Client: A phenylalanine on one helix of my target, the ribonuclease VapC from Thermodesulfobacteriota, offers its ring to a nanobody, and I want to understand the interface around it.

The target sequence is MGYMLDTNTCINLIKHRPASIQKKLSSIAVGEVAVSSMVAAELWYGVANSRKKKENQEALEDFFHHVDVLHWPKEAARLYGEIRTELKRNGTPIGAMDLLIAVHGMFLNTILVTDNEKEFAQVPGLKIENWVNR

The starting nanobody is QVQLVESGGGLVQAGGSLRLSCTASGYDYSIVNMAWYRQAPGKERELVAAIVPNGYAIYADSVKGRFTISRDNTKNTVSLQMDSLKPEDTAVYYCNAVARARGTFVVSEFWGQGTQVTVSS

Co-folded model of the target and the binder:
Amino acid sequence: MGYMLDTNTCINLIKHRPASIQKKLSSIAVGEVAVSSMVAAELWYGVANSRKKKENQEALEDFFHHVDVLHWPKEAARLYGEIRTELKRNGTPIGAMDLLIAVHGMFLNTILVTDNEKEFAQVPGLKIENWVNR
Amino acid sequence: QVQLVESGGGLVQAGGSLRLSCTASGYDYSIVNMAWYRQAPGKERELVAAIVPNGYAIYADSVKGRFTISRDNTKNTVSLQMDSLKPEDTAVYYCNAVARARGTFVVSEFWGQGTQVTVSS
Repeated sequence: MGYMLDTNTCINLIKHRPASIQKKLSSIAVGEVAVSSMVAAELWYGVANSRKKKENQEALEDFFHHVDVLHWPKEAARLYGEIRTELKRNGTPIGAMDLLIAVHGMFLNTILVTDNEKEFAQVPGLKIENWVNR
Repeated sequence: QVQLVESGGGLVQAGGSLRLSCTASGYDYSIVNMAWYRQAPGKERELVAAIVPNGYAIYADSVKGRFTISRDNTKNTVSLQMDSLKPEDTAVYYCNAVARARGTFVVSEFWGQGTQVTVSS
């Protein structure tokens, strides 16, 4: 079972690396924790928009040494479209970026790690964990 | 490598039923997506149905309500139940799997050899 991290989980890990979160990460096999290129894009936006660009760039680059950054797979595009349409029909849409991240994790049969459980729970069958409220 | 073994094609009268089956094998892979595609003479290959491990399925509009995709994750078998068949369903049907290499997030796509479905009026 692999894990994919959402943007907020990554930010919390970068800023607040308490031993318990590092222990959780170190207990997971090498190659079992990843982030989508969509998450990487949001993290780099955070660096570009920050007051401490150099410090934040160094922190982000160091973080990327510890997780795999994955291209969003074109093979998941149809799944994204179908789920987005279903959520719209049900009156429970979520943001397009959040859905891209969720579908990436779902397509790879991973657990999405997020602290935004209410939003992601709307995606049918998505497996969710929250590591930062421990 | 992942190998796909298909069965269940054949000749059937319009209004009839067929069940296609496909088993994926490969000890260095975990199968994440399974699908059926079809290609009629002179047409492009098109998606018929796909299913992810949690059971979420998608269908082409032309087969909704008539075809049902299902999978058995313990055997890595995907099935396509085809009811109310029409002559326009005549095609070669291909099993497709997307597989993740164990211990990584690398994915590869694999195809079966195809099985002929012919629906006569």

Consultant: None of these binders has been made or assayed, so every structure and binding effect here is a prediction. Numbering runs sequentially along each chain, with no antibody scheme.

That ring is the target's Phe107, which meets the binder's Asn33 and Val98. The binder's CDR2 lies against a helix running through target Arg78, Leu79, Glu82, Ile83 and Glu86. In CDR3, binder Phe105 rests on the target's strands. We compare each step with the parent sequence, meaning the best design so far.

Client: Give me a verdict on p.Tyr56Asn: tighter, looser or the same?

Consultant: Much looser, by prediction. In CDR2, Tyr56 packs against target Leu79, Ile83, Met106 and Pro124 and hydrogen-bonds to Glu86. With asparagine, no reliable bound arrangement emerges. A short, polar amide is probably a poor cover for that largely hydrophobic patch.

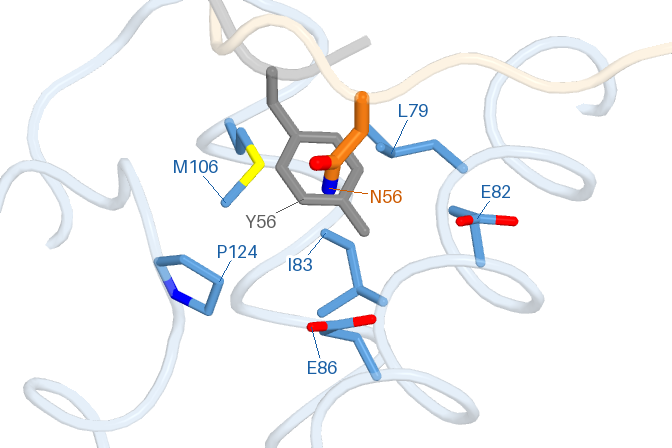
The p.Tyr56Asn site, with the old side chain in gray, the new one in orange, and target residues including Leu79, Ile83 and Glu86 in blue. Only one of the repeated predictions is pictured each time, with dashes for its possible hydrogen bonds; a bond that most other predictions lack is treated as absent in the text.

Client: Would p.Val52Asn be a gain or a loss?

Consultant: A large predicted loss. Val52, also in CDR2, only grazes target Leu79 and Met106, yet the asparagine variant has no dependable placement on the target. Those nonpolar side chains likely offer an amide little to replace the water it gives up.

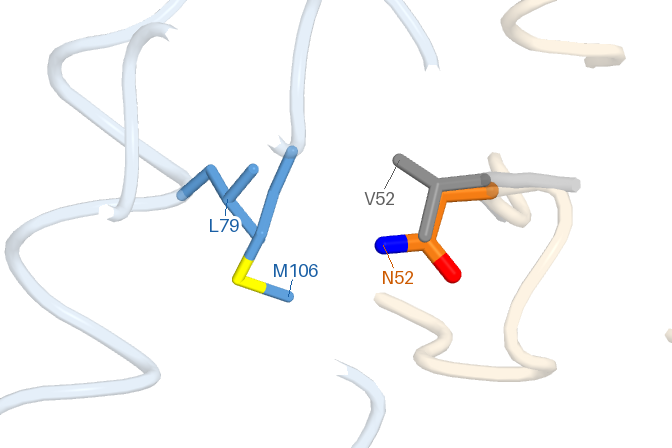
The p.Val52Asn mutation beside target Leu79 and Met106.

Client: Is p.Tyr56Trp expected to increase affinity?

Consultant: No, a decrease is expected. Tryptophan still lies against target Leu79, Ile83 and Pro124, and it touches Glu86, but the hydrogen bond to Glu86 and the contact with Met106 are gone. The site seems to suit tyrosine's shape and hydroxyl better than a larger ring.

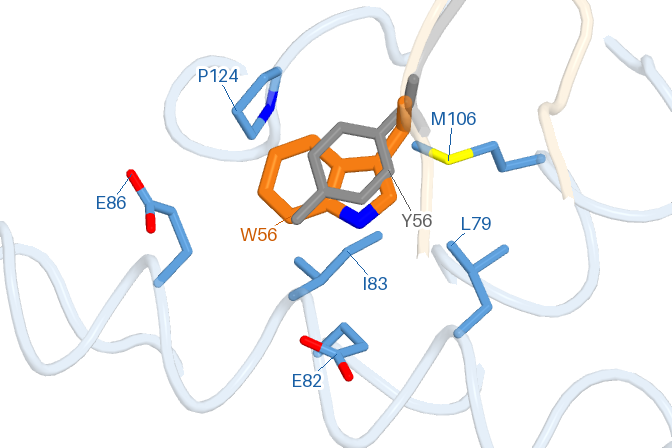
The p.Tyr56Trp mutation among target Leu79, Ile83, Glu86, Met106 and Pro124.

Client: Does a variant with both p.Val52Ile and p.Val98Ile hold on more tightly?

Consultant: Seemingly yes, in the model, and the pair becomes the parent sequence. Ile52 settles against target Leu79 and Met106, which valine only brushed. In CDR3, Ile98 keeps target Phe107 and also reaches Glu75. Binder Tyr56 gives up its Met106 contact. An extra carbon at each position plausibly fills spare room, though we cannot divide the credit between them.

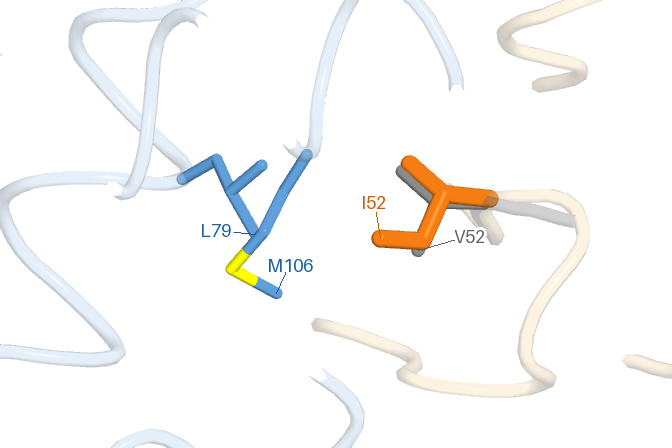
The p.Val52Ile mutation beside target Leu79 and Met106.

Client: What happens if we go with p.Val107Ile?

Consultant: Predicted binding improves, so it joins the parent sequence. The binder's Val107, in CDR3, just skims target Leu108. Isoleucine also skims target Pro73, Glu75 and Phe107, while binder Asn54 stops packing against target Gly125. Slightly broader coverage may help, but such faint contacts are a thin explanation.

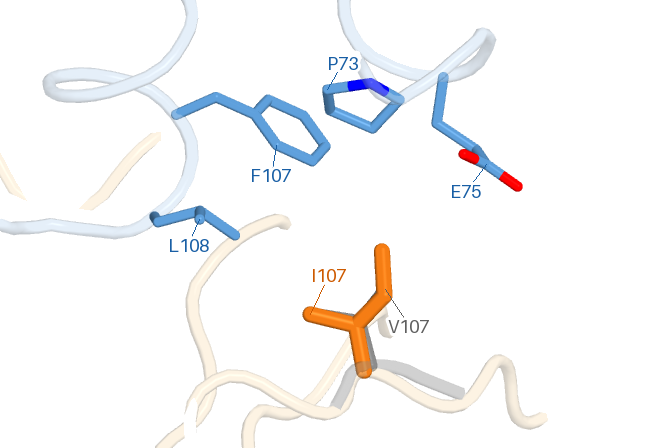
The p.Val107Ile mutation near target Pro73, Glu75, Phe107 and Leu108.

Client: Any binding benefit from p.Ser30Ile?

Consultant: None; it is a predicted liability. Ser30 in CDR1 has no lasting contact with the target, and isoleucine hardly reaches target Asn109. My inference is that it adds a greasy side chain with almost nothing to bury it against.

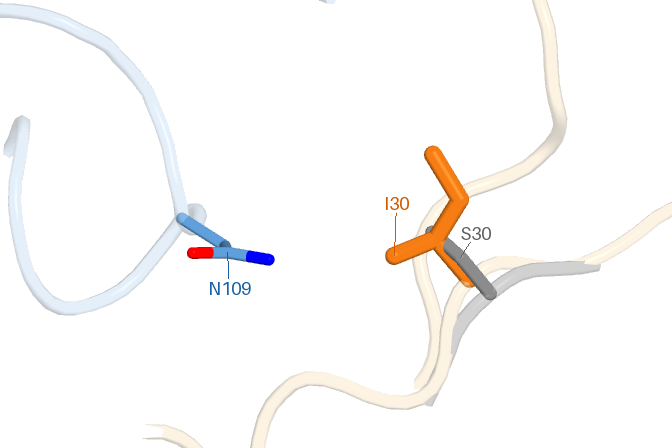
The p.Ser30Ile mutation near target Asn109.

Client: And your verdict on p.Ile58Thr together with p.Arg100Tyr?

Consultant: Looser, as modelled. Ile58 in CDR2 lies against target Arg78 and Glu82, whereas threonine keeps only Glu82. In CDR3, tyrosine preserves Arg100's hydrogen bond to the backbone of target Leu108 and adds packing there. Binder Ile107 also sits more closely on target Pro73 and Leu108. Losing the Arg78 contact or the arginine's charge might outweigh those additions, but neither mutation is seen alone.

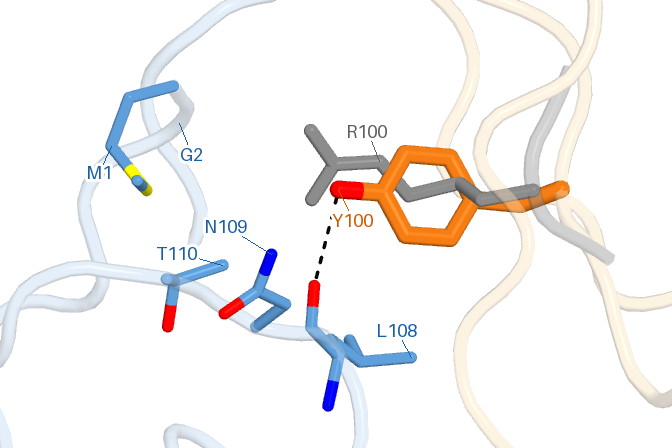
The p.Arg100Tyr mutation near target Leu108, Asn109 and Thr110.

Client: Would p.Ile52Trp with p.Ile107Leu be a gain or a loss?

Consultant: A heavy loss in computed binding. Trp52 keeps target Leu79 but trades Met106 for Phe107. Binder Leu107 packs against target Phe107 and Leu108, and binder Tyr56 regains Met106. Meanwhile, three binder residues lose a target partner: Asn33 loses Phe107, Ile98 loses Glu75, and Phe105 loses Thr110. The bulky tryptophan may be pushing the interface out of place, although the leucine could share the blame.

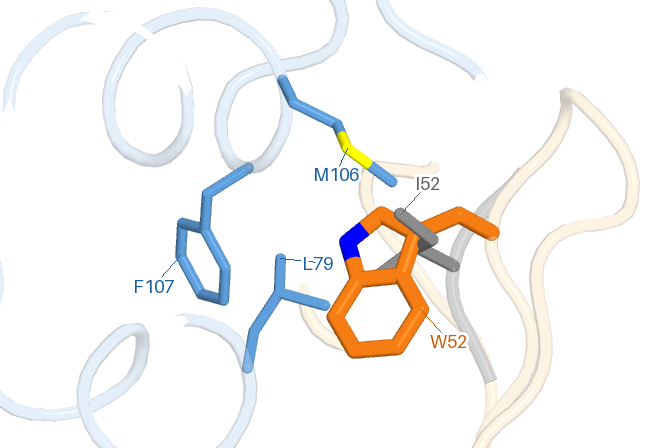
The p.Ile52Trp mutation beside target Leu79, Met106 and Phe107.

Client: Should we expect higher affinity from p.Tyr56Pro?

Consultant: No, lower affinity is expected. Proline retains target Leu79 and Ile83 but loses Pro124 and all contact with Glu86, including the hydrogen bond. Binder Ile52 picks up target Phe107 and binder Ile58 picks up Leu79, while binder Pro53 leaves target Asn109. A small nonpolar ring apparently does only part of tyrosine's job.

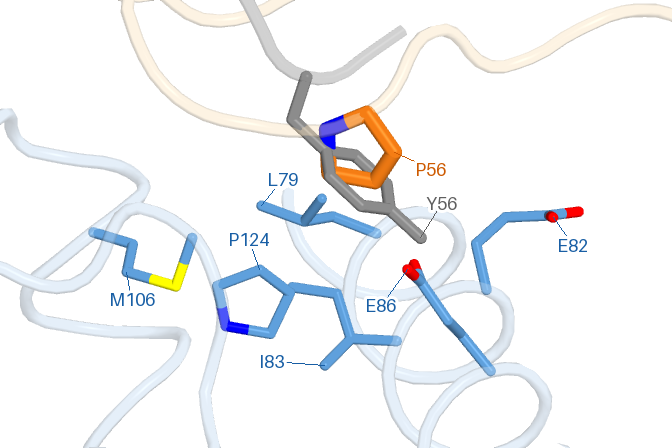
The p.Tyr56Pro mutation with target Leu79, Ile83, Glu86 and Pro124.

Client: Does p.Tyr56Asn hold on more tightly when made in the current parent sequence?

Consultant: Seemingly not; its predicted grip loosens sharply. Tyrosine's packing and its bond to target Glu86 again give way to a complex with no trustworthy arrangement. Since proline is also small and costs less, asparagine's polarity beside target Leu79 and Ile83 probably matters as well as its size.

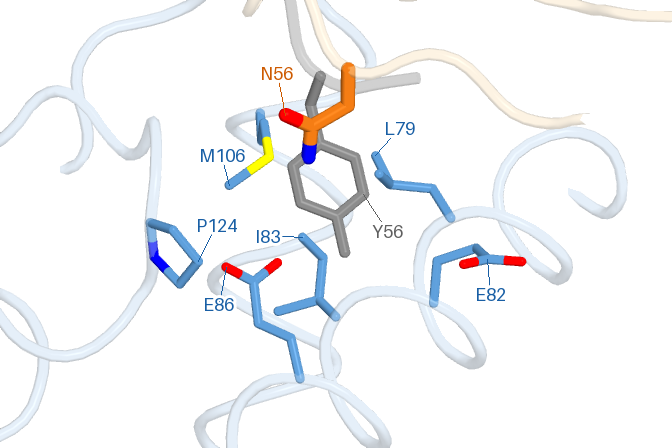
The p.Tyr56Asn mutation with target Leu79, Ile83, Glu86 and Pro124.

Client: What happens to binding with p.Pro53Asp?

Consultant: Nothing really; the prediction is roughly unchanged, and the parent sequence stays. Pro53 in CDR2 rests against target Asn109. Aspartate keeps that contact and adds a hydrogen bond to it, and binder Val32 gains target Phe107. The new bond may only repay the cost of drawing a charged group out of water.

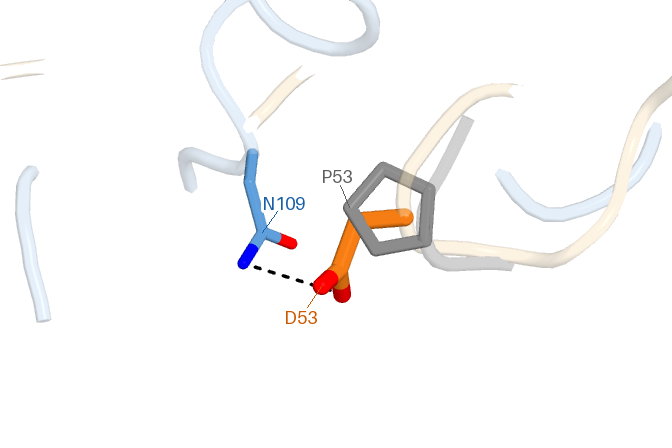
The p.Pro53Asp mutation beside target Asn109.

Client: Any benefit from p.Pro53Ala?

Consultant: Yes, a predicted benefit, and we carry it forward. Alanine rests against target Asn109 as proline does, and binder Val32 gains target Phe107. Aspartate brings that same gain, so contacts alone do not explain the difference. Perhaps removing proline relaxes the loop, and alanine does so without introducing a charge.

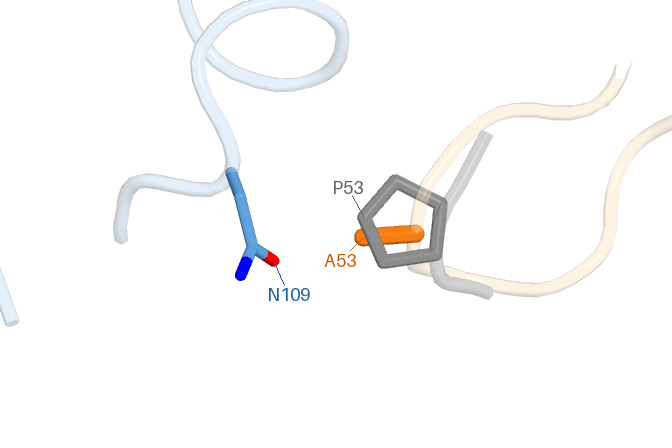
The p.Pro53Ala mutation beside target Asn109.

Client: Tighter, looser or the same for p.Tyr56Arg with p.Phe105Ser?

Consultant: Far looser, the prediction says. This step removes two broad aromatic contacts: Tyr56 around target Leu79, Ile83 and Glu86, and Phe105 across target Gly2, Glu32, Val33, Ala34, Leu70 and Thr110. No convincing complex remains. Arginine could in principle pair with Glu86, but neither it nor serine supplies a hydrophobic ring. We cannot tell how much each mutation costs.

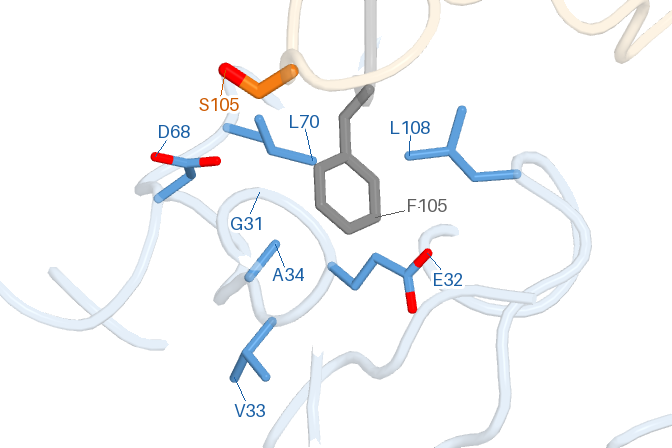
The p.Phe105Ser mutation near target Glu32, Val33, Ala34 and Leu70.

Client: Is p.Asn33Leu a gain or a loss?

Consultant: Neither, as computed, so we keep Asn33. Both side chains lie against target Phe107 from CDR1. Leucine might seem a natural partner for that ring, but it finds no additional contact, and the position appears to tolerate either chemistry.

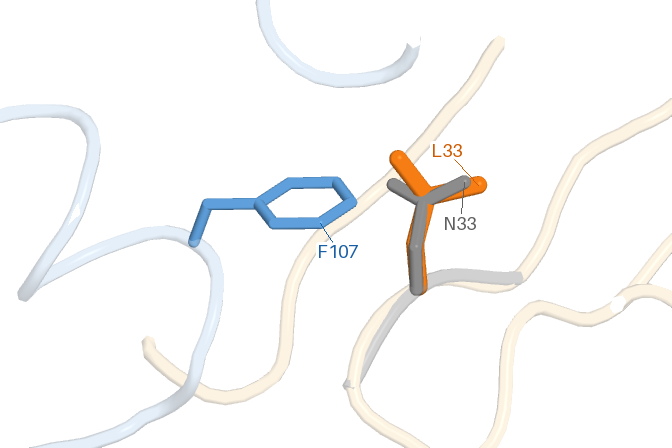
The p.Asn33Leu mutation beside target Phe107.

Client: Is p.Ser30Ile expected to raise affinity now that Ala53 is in place?

Consultant: No, a decrease is expected here too. Serine still has no steady partner, and isoleucine still only brushes target Asn109. The position probably remains too exposed to reward a hydrophobic side chain.

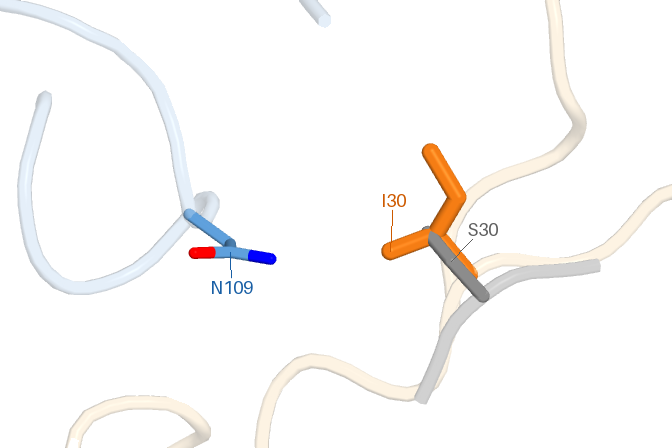
The p.Ser30Ile mutation with target Asn109.

Client: Does the p.Ala57Pro variant hold on more tightly?

Consultant: Seemingly not; its modelled grip stays similar, and the parent sequence stands. Neither residue at this CDR2 position has a steady target contact. Elsewhere, binder Ile52 gains target Phe107, Ile58 gains Leu79, and Phe105 gains Asp68. Those additions bring no clear advantage, so more contacts need not mean a better design.

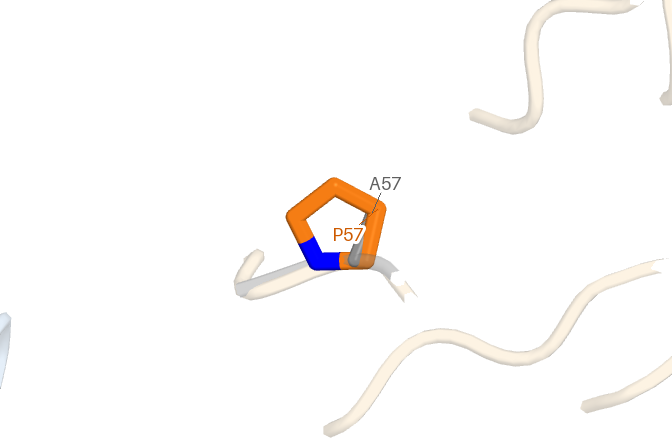
The p.Ala57Pro mutation, with no target residue close enough to be drawn.

Client: What happens if we choose p.Asn54Tyr?

Consultant: Predicted binding gets weaker. Asn54 in CDR2 hydrogen-bonds to the backbone of target Pro124 and Gly125 and packs against Gly125. Tyrosine instead packs against target Lys127 and hydrogen-bonds to it, while binder Val32 loses target Phe107. A bond to a flexible lysine is probably poor compensation for a close fit to the loop's backbone.

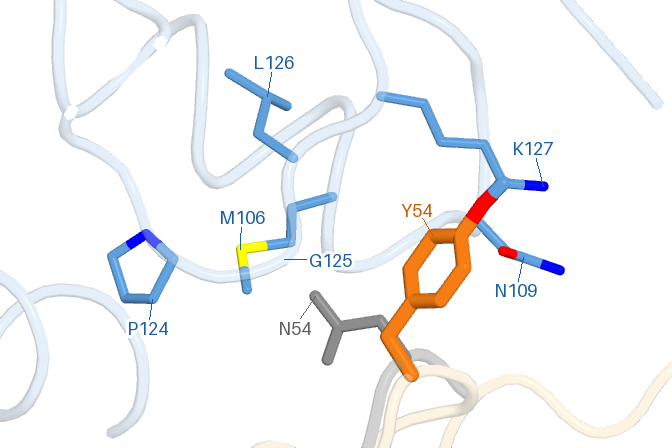
The p.Asn54Tyr mutation near target Pro124, Gly125 and Lys127.

Client: Any binding benefit from p.Asn54Val?

Consultant: None; it is predicted to do harm. Valine packs against target Met106 and Gly125, but its side chain cannot form hydrogen bonds. Both replacements at this position lose the bonds to the target's backbone, which suggests those are what make asparagine valuable.

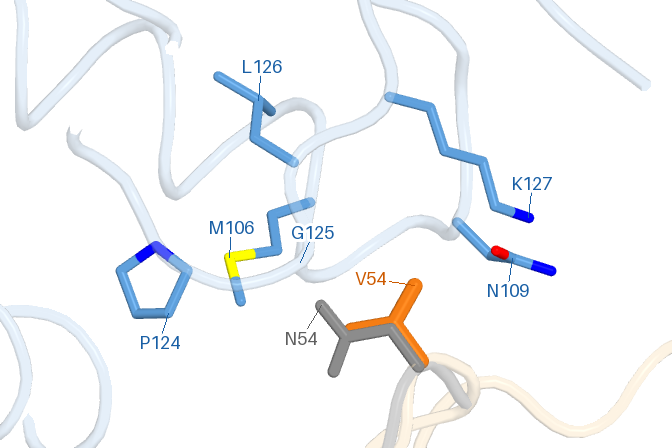
The p.Asn54Val mutation near target Met106, Pro124 and Gly125.

Client: Which design comes out best overall?

Consultant: The one carrying p.Val52Ile, p.Pro53Ala, p.Val98Ile and p.Val107Ile. It is predicted to bind far better than the starting nanobody, and its interface is modelled with confidence.

Its sequence is QVQLVESGGGLVQAGGSLRLSCTASGYDYSIVNMAWYRQAPGKERELVAAIIANGYAIYADSVKGRFTISRDNTKNTVSLQMDSLKPEDTAVYYCNAIARARGTFVISEFWGQGTQVTVSS

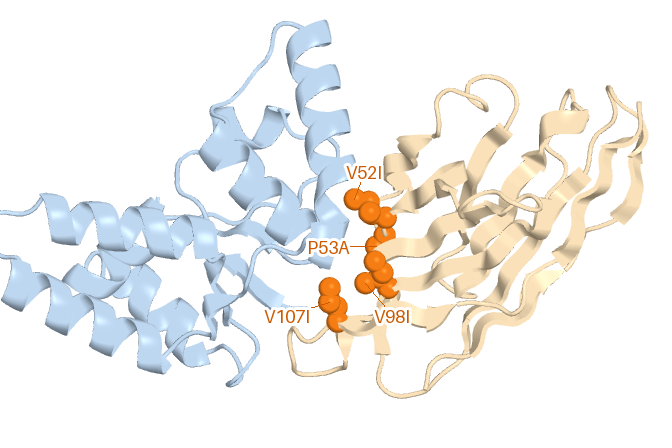
The whole final complex, with the target in pale blue, the binder in pale orange, and side chains that differ from the start as orange spheres.

Client: So what does this target want from a binder?

Consultant: The predictions favor tyrosine at binder position 56, covering target Leu79, Ile83, Met106 and Pro124 while bonding to Glu86. They also favor asparagine at 54 for the backbone of target Pro124 and Gly125, and a small alanine at 53 beside target Asn109.

Around these, they favor modest increases in hydrophobic bulk. That means isoleucine at binder 52 against target Leu79 and Met106, paired with isoleucine at 98 against target Glu75 and Phe107, plus isoleucine at binder 107 near target Leu108. The best design also keeps Ile58 on the target's helix, Arg100 bonded to the backbone of target Leu108, and Phe105 on the strands, though none of those is varied alone. Binder positions 33 and 57 tolerate the alternatives tried.

The predictions argue against asparagine at binder 52, the replacements tried at 54 and 56, and isoleucine at the outlying position 30. Tryptophan at 52 is suspect too, though it appears only alongside another mutation. Overall, they favor filling small gaps while preserving the hydrogen bonds already in place.